# A nanobody against the helices and C-terminal loop of a Sphingomonadales toxin

The most distinctive residue of this site was a tyrosine in a loop near the C-terminus of the target, a toxin from Sphingomonadales (possibly one domain of it). Beside it lay a helical surface that mixed aliphatic and charged side chains.

Target sequence: MELLPGAIADLDSIYAYSVEQWGVEQAEVYLRALNARMQGLRRFPALGTAQDALHPGLRRIGEGSHSIYYLVRENTVLVVRVLHDRMDTKRARFTLQQPGLAYRAEI

Starting nanobody: QLQLVESGGGLVQAGGSMRLSCAASGSIIRGLMGWHRQAPGKQRELVAAIWIVFQDYDDSVKGRFTISRDNTKNTVYLQMNSLKVEDTAVYYCARLTGPGLYDAAYWGQGTQVTVSS

A model of the two together, with the target as the first chain:
Amino acid sequence: MELLPGAIADLDSIYAYSVEQWGVEQAEVYLRALNARMQGLRRFPALGTAQDALHPGLRRIGEGSHSIYYLVRENTVLVVRVLHDRMDTKRARFTLQQPGLAYRAEI
Amino acid sequence: QLQLVESGGGLVQAGGSMRLSCAASGSIIRGLMGWHRQAPGKQRELVAAIWIVFQDYDDSVKGRFTISRDNTKNTVYLQMNSLKVEDTAVYYCARLTGPGLYDAAYWGQGTQVTVSS
Repeated sequence: MELLPGAIADLDSIYAYSVEQWGVEQAEVYLRALNARMQGLRRFPALGTAQDALHPGLRRIGEGSHSIYYLVRENTVLVVRVLHDRMDTKRARFTLQQPGLAYRAEI
Repeated sequence: QLQLVESGGGLVQAGGSMRLSCAASGSIIRGLMGWHRQAPGKQRELVAAIWIVFQDYDDSVKGRFTISRDNTKNTVYLQMNSLKVEDTAVYYCARLTGPGLYDAAYWGQGTQVTVSS
């Protein structure tokens, strides 16, 4: 599993907001739930719903107040974005970068 | 400048366990932190990394090593179980700024881990 730069930025922003609102302990509980959902996609990559209208091959799965947007590749899952459920996805960008140009999924 | 101080290294028998600690002089809560190791005559290599709640491991240590952190102590840990002679190295704590081994912004001075048969 790999986190693309957009997903890394989204998760960092979610964490910073969550720390401010709930403190570090509760923010980490929430982020662990997001991570657990993303890790589950390694075994069951088709678990989410198709979102081809946003980007060819894009899939979506929910956790808490956020939706995880991902693509399935040969031997990996690429997490593209992690967006709040109330965000207008028509305005969101789903720009792909090559996996070797982004942070690794497990960091 | 961020300072990193490793501790907990020493001599241990193969199959044994050891926990390394890395005390940071400042907050690590949003930082990418890593443990690297360097065996004699080899290049320094990333062993484990932690960012918030996300961990990554080198394949050679998966299932045996666990990286964790305590934000109240600004400390990163490496729990090493089922140690092998090939785990013998100097272990370094690092604050990383990007992908790859050479993107570390700050290094500790290292702690020796020696695994005897």

All structures here were modelled, and every verdict on binding was a prediction drawn from those models rather than a measurement. Numbering runs sequentially along each chain and follows no antibody scheme.

At the start, that tyrosine, Tyr103, lay against Pro99 in the binder's CDR3. CDR2 set Trp51, Ile52, Val53 and Phe54 against the toxin's helices. Around them, binder Arg30 formed a salt bridge with target Asp12, and framework Arg69 formed another with target Glu28. This design served as the first reference.

## The helical face and the loop tyrosine

The first candidate carried V53R, replacing a CDR2 valine that rested against target Glu28, Leu31 and Arg32. Computed binding fell sharply, and the nanobody could no longer be placed with confidence. Arginine might have paired with Glu28, but it was probably too long for the space and unwelcome beside Arg32.

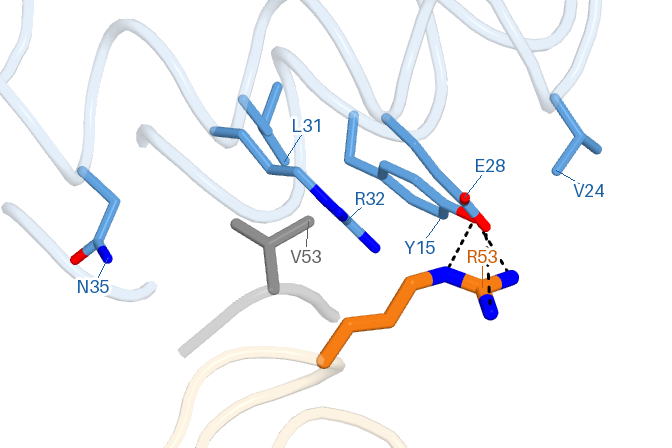
V53R near target Glu28, Leu31 and Arg32, with the old side chain in gray, the new one in orange and target residues in blue. Throughout, dashed lines are the polar contacts of just the one model drawn; the text goes by what most predictions agree on, which may be fewer bonds.

G98F changed a CDR3 glycine that only grazed target Tyr103. This candidate ranked higher and became the reference. The new ring lay against target Ile8 and Tyr103, and the pose shifted: binder Leu32 and Phe54 now met Tyr103 too, with Phe54 adding a backbone hydrogen bond. The phenylalanine seems to have filled a gap between helix and loop, although the shift may account for part of the gain.

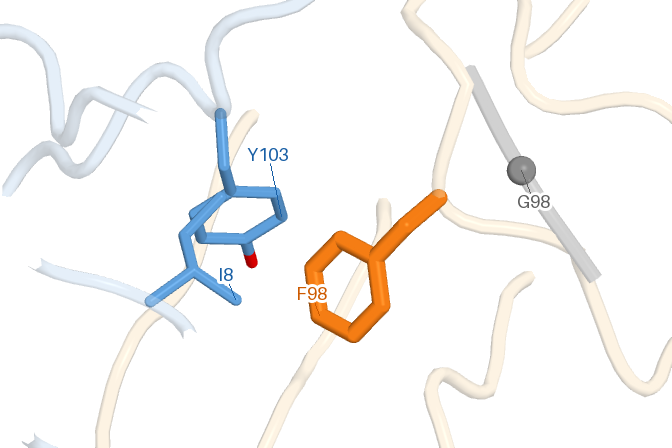
G98F with target Ile8 and Tyr103.

## CDR2 and its neighbours between helix and loop

With Phe98 in place, R30Q+W51Y altered two binder residues that shared target Asp12. Arg30 in CDR1 made the salt bridge and leaned on target Tyr15, while Trp51 covered Ile8, Leu11 and Asp12. The pair ranked far lower and gave no reliable pose. Glutamine lacks the charge and tyrosine offers a smaller ring, so either could have been responsible.

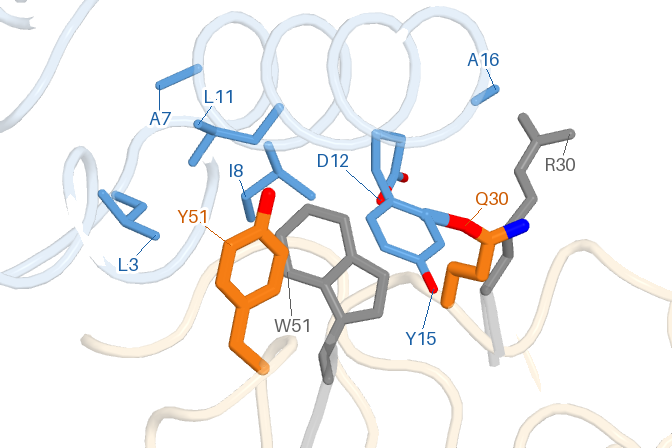
R30Q+W51Y among target Ile8, Leu11, Asp12 and Tyr15.

W51I+Q55P replaced the same tryptophan along with CDR2 Gln55, which touched target Ile107 and shared a main-chain hydrogen bond with Glu106. In silico it underperformed badly, leaving no trustworthy complex to inspect. Isoleucine cannot cover the area of an indole, and proline restricts the backbone and removes its amide hydrogen, but the two effects could not be separated here.

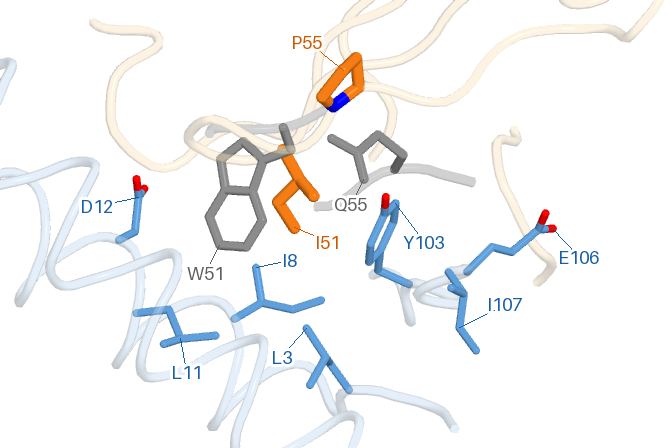
W51I+Q55P with target Ile8, Leu11, Asp12, Glu106 and Ile107.

Q55N, on its own, took one methylene from that glutamine beside target Glu106 and Ile107. It was predicted to be very harmful, and the model settled on no convincing arrangement. The contacts did not explain so large an effect, though asparagine's different backbone preferences might have disturbed the CDR2 turn.

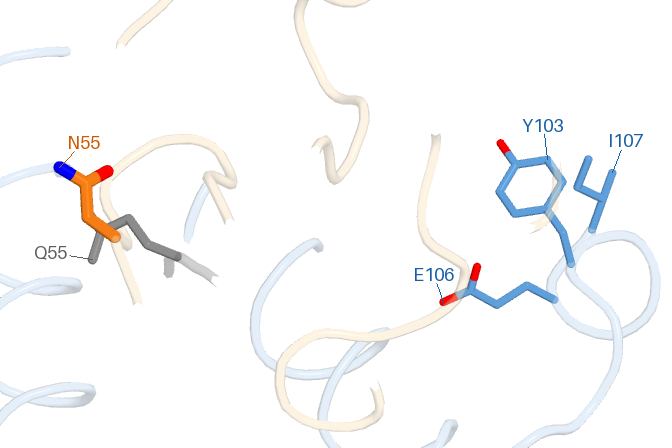
Q55N beside target Tyr103, Glu106 and Ile107.

F54L+F98L exchanged two rings for leucines. In the reference, binder Phe54 was surrounded by target Leu3, Leu11, Leu31, Asn35, Met38, Tyr103 and Ala105, and Phe98 spanned Ile8 and Tyr103. Computed binding went down steeply. Leu54 kept only Asn35, Leu98 held no consistent contact, and binder Leu32, Ile52 and Asn71 lost their packing against target Tyr103, Leu31 and Val24, respectively. Hydrophobicity alone was apparently insufficient at one or both positions.

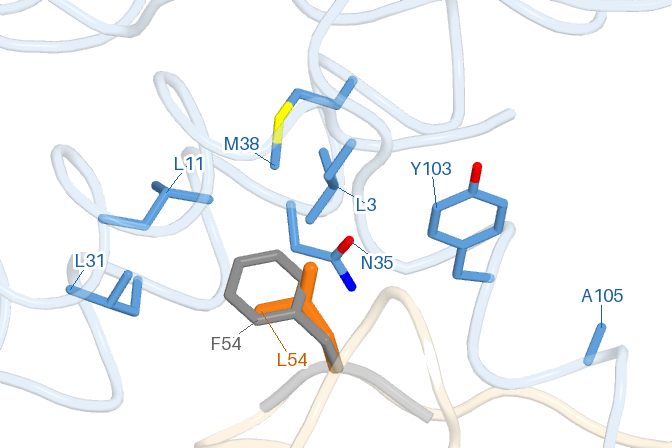
F54L among target Leu3, Leu11, Leu31, Asn35, Met38 and Tyr103.

In G31S+W51I, a CDR1 glycine with no lasting target contact changed together with the tryptophan over target Ile8, Leu11 and Asp12. The candidate ranked far below the reference and had no dependable pose. Loss of the indole was a plausible cause, although a serine could also have strained CDR1.

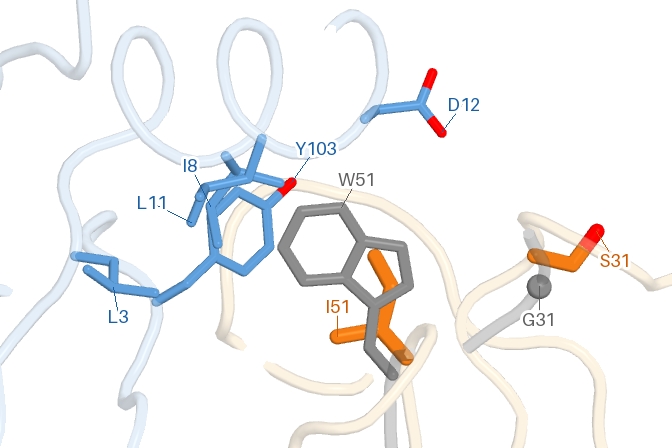
G31S+W51I with target Leu3, Ile8, Leu11 and Asp12.

V53Y put an aromatic ring where the binder's valine met target Glu28, Leu31 and Arg32. The substitution was expected to hurt severely, and no clear binding mode emerged. Arginine and tyrosine differ greatly in chemistry but both are much larger than valine, which pointed to limited room against this helix.

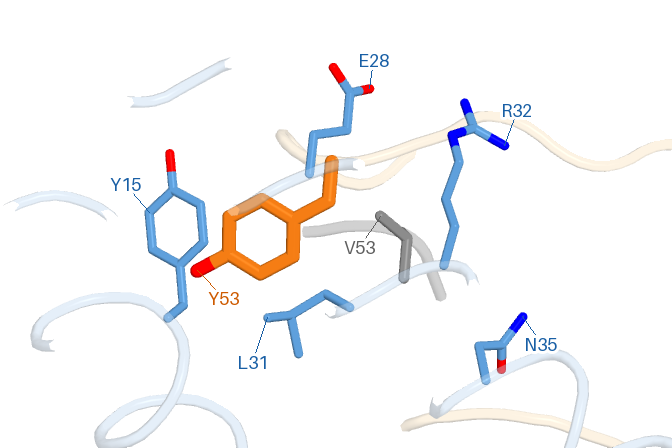
V53Y facing target Glu28, Leu31, Arg32 and Asn35.

L32W enlarged the CDR1 leucine that lay against target Tyr103. It ranked lower. The tryptophan still touched Tyr103, and binder Pro99 picked up target Ile8, but Phe54 lost its contact with Leu3 and both its packing and its hydrogen bond with Tyr103. The extra bulk probably disturbed the way CDR2 met the tyrosine.

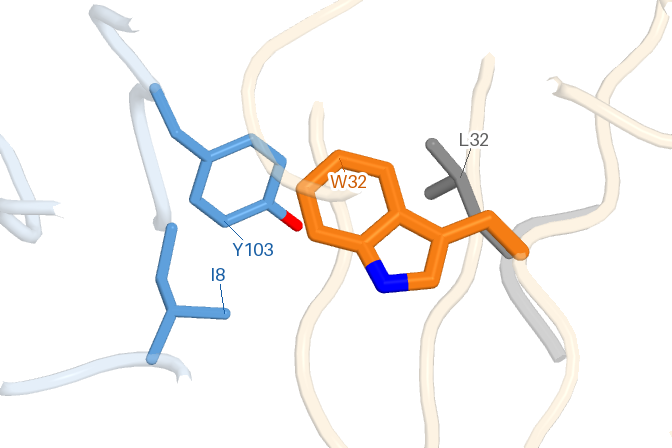
L32W next to target Ile8 and Tyr103.

V53L+Y102E lengthened the valine facing target Glu28, Leu31 and Arg32, and put an acid in place of a CDR3 tyrosine that touched target Tyr103. Together they were predicted to do serious harm, and the placement of the nanobody became uncertain. Crowding at position 53 would fit the earlier candidates, but the glutamate may have contributed.

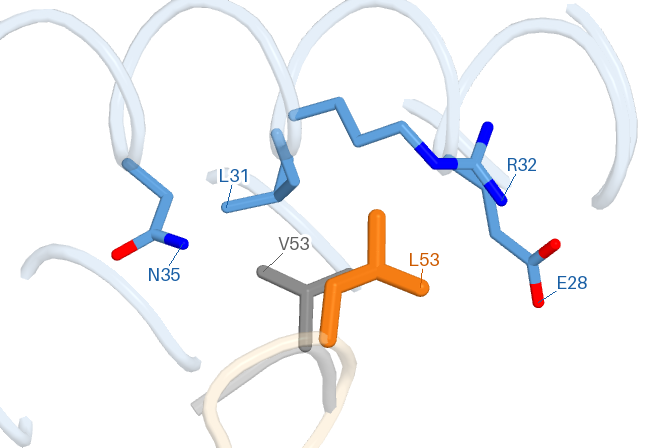
V53L with target Glu28, Leu31, Arg32 and Asn35.

V53Q+F54K made two adjacent CDR2 residues polar: the valine on the helix and the phenylalanine among the target's leucines. This candidate underperformed by a wide margin in silico and yielded no credible pose. Burying a lysine in such greasy surroundings should be costly, though its share could not be told from the glutamine's.

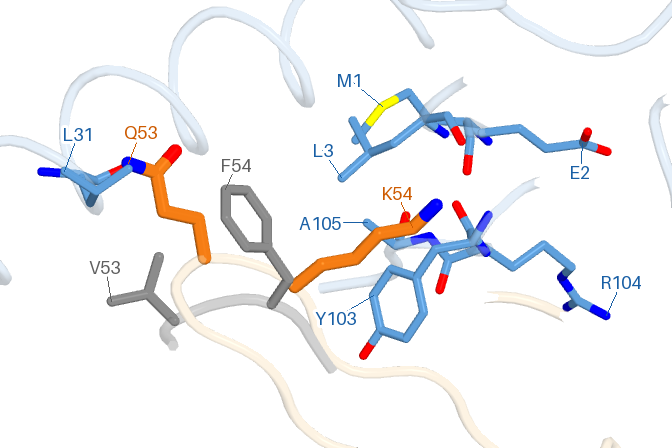
V53Q+F54K laid onto the reference pose, near target Leu3, Leu31, Tyr103 and Ala105.

## Along the toxin's C-terminal loop

D56S+G100N changed a CDR2 aspartate that formed a salt bridge with target Arg104 but also sat close to the like charge of Glu106, and a CDR3 glycine that brushed target Leu101. Computed binding went up, and both substitutions joined Phe98 in the reference. Ser56 only skimmed Arg104 and Glu106, and Asn100 scarcely reached target Ala102. Meanwhile binder Phe54 lost target Leu3, and binder Tyr102 lost Tyr103. Added packing therefore did not explain the gain. Relief of repulsion from Glu106 might have, but neither substitution was tried alone.

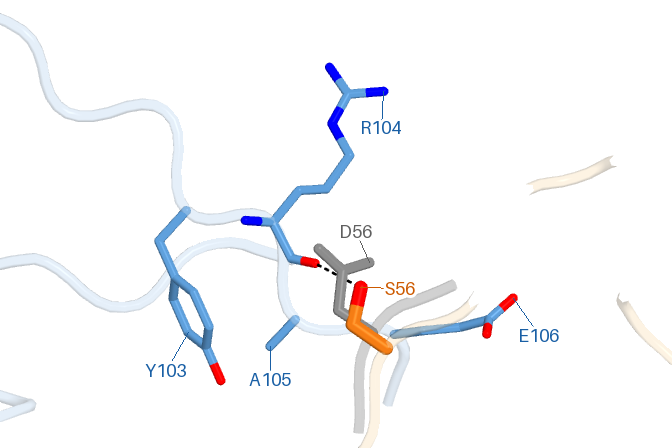
D56S beside target Arg104 and Glu106.

S56N then replaced that serine, with its faint contacts to target Arg104 and Glu106. It outperformed the reference in silico and was carried forward. Asn56 lay against target Tyr103 and hydrogen-bonded to the backbone of Arg104, while binder Phe54 regained Leu3 and gave up Met38. A neutral amide probably had the reach to engage the loop without bringing a negative charge near Glu106.

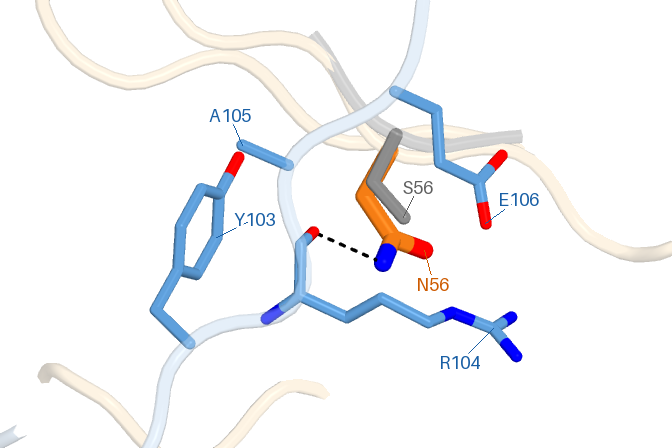
S56N along target Tyr103, Arg104, Ala105 and Glu106.

N56H put an imidazole in place of the amide that engaged target Tyr103 and the Arg104 backbone. The candidate ranked lower, so Asn56 stayed. Histidine made neither contact and hardly reached Glu106. Binder Phe54 recovered target Met38, but both it and Trp51 lost Leu3, and Pro99 lost target Leu101. The position appeared to favor asparagine's particular geometry over polarity in general.

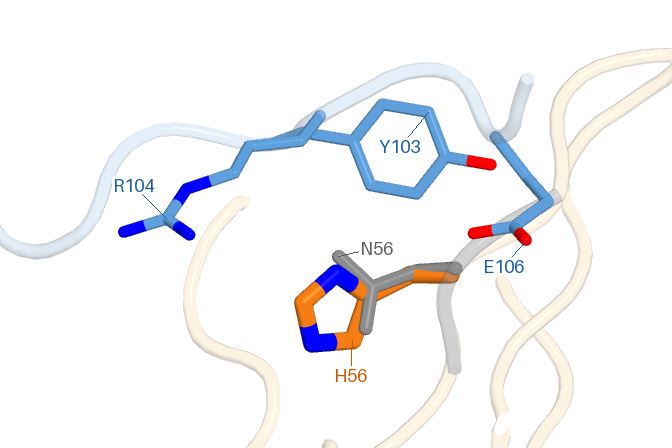
N56H with target Tyr103, Arg104 and Glu106.

## The aromatic residues of CDR2

W51I was next made alone, at a tryptophan that by now covered target Leu3, Ile8, Leu11 and Asp12. The drop in computed binding was large. Isoleucine touched only Asp12 and Tyr15, and the pose shifted. Binder Ile52, Val53 and Phe54 gained helical contacts, but CDR1 lost the salt bridge from Arg30 to Asp12, along with the packing of Ile29 on Tyr15 and Leu32 on Tyr103. The indole seemed to set the position of the whole nanobody, and its loss may have been enough to explain both earlier pairs containing W51I.

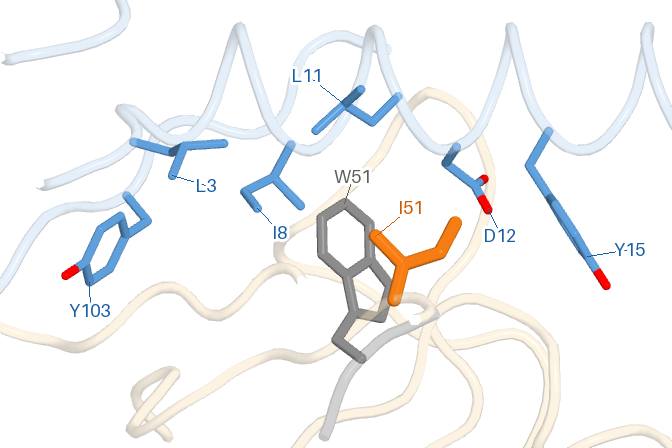
W51I among target Leu3, Ile8, Leu11, Asp12 and Tyr15.

Y57N replaced a binder tyrosine whose link to the target was a backbone hydrogen bond with Glu106. It was predicted to be harmless, ranking about level, and the reference kept Tyr57. Asn57 made only glancing contact with target Arg104, Glu106 and Ile107, which suggested that neither the ring nor that hydrogen bond contributed much.

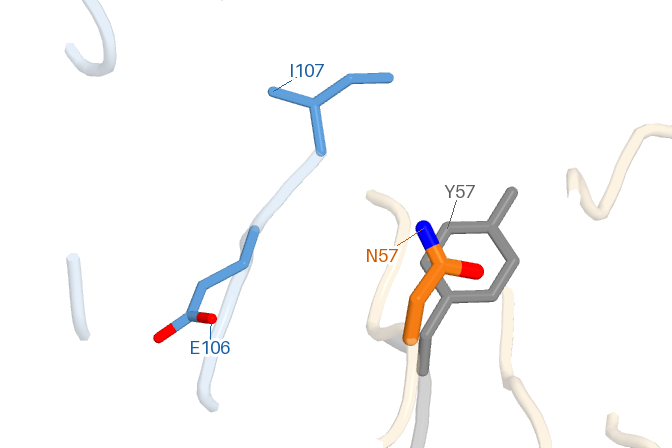
Y57N near target Glu106 and Ile107.

F54H changed the binder ring enclosed by target Leu3, Leu11, Leu31, Asn35 and Ala105, at a residue that also made a backbone hydrogen bond to Tyr103. This candidate ranked far lower, with no well-defined complex. Histidine is flat and aromatic but smaller and more polar, and a largely hydrophobic pocket would probably not repay the cost of stripping water from it.

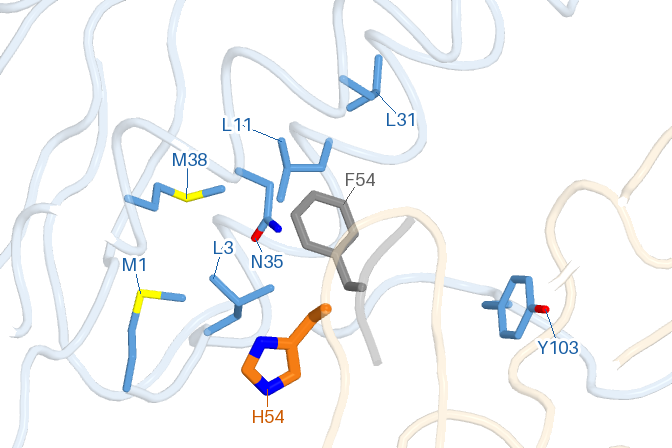
F54H with target Leu3, Leu11, Leu31, Asn35 and Tyr103.

W51E placed a carboxylate where the binder's indole lay over target Leu3, Ile8, Leu11 and Asp12. It was expected to hurt greatly, and the nanobody could not be positioned reliably. The likely reasons were the loss of broad hydrophobic cover and a new negative charge beside Asp12.

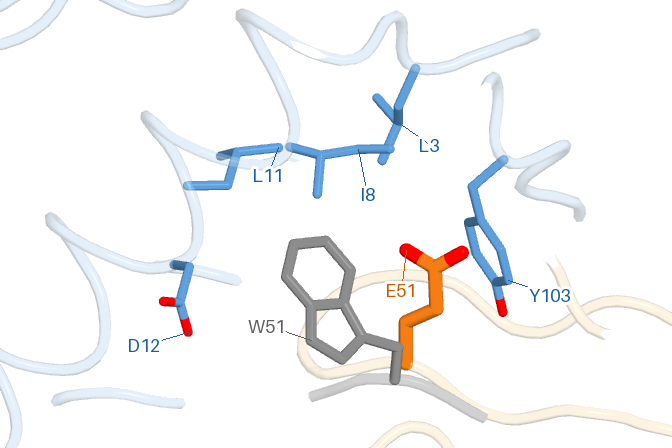
W51E laid onto the reference pose, with target Leu3, Ile8, Leu11 and Asp12.

## The whole interface

The best design overall was G98F+D56N+G100N, with position 56 having passed through serine. It ranked far above the starting nanobody, and its interface was predicted with confidence.

Final sequence: QLQLVESGGGLVQAGGSMRLSCAASGSIIRGLMGWHRQAPGKQRELVAAIWIVFQNYDDSVKGRFTISRDNTKNTVYLQMNSLKVEDTAVYYCARLTFPNLYDAAYWGQGTQVTVSS

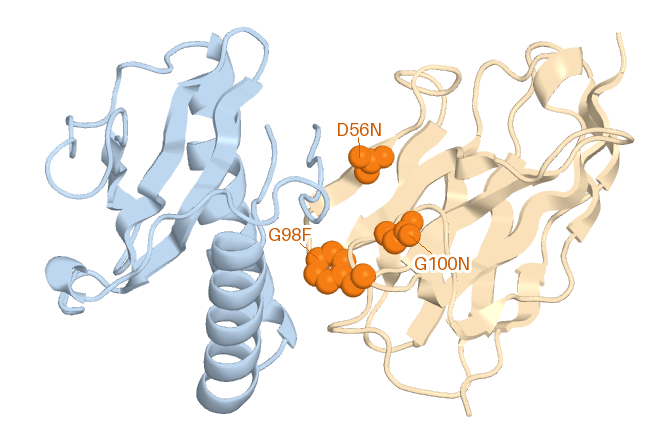
The final complex, with the target in pale blue, the binder in pale orange and the side chains that differ from the start as orange spheres.

The predictions favored a hydrophobic CDR2 core: a broad tryptophan at binder position 51 over target Ile8 and Leu11, a compact valine at 53 against the helix, and a phenylalanine at 54 in the leucine-lined pocket. Around that core they favored a phenylalanine at 98 bridging target Ile8 and Tyr103, and a neutral asparagine at 56 reaching the loop backbone. Leucine was preferred to tryptophan at binder position 32, and glutamine to asparagine at 55. Binder Arg30 and Arg69 paired with target Asp12 and Glu28, but their individual worth, like that of Asn100, was never isolated. Position 57 tolerated losing its ring.

The same predictions argued against extra bulk at binder positions 32 and 53, against smaller or more polar side chains at 51 and 54, and, less certainly, against an acid at 56 beside target Glu106.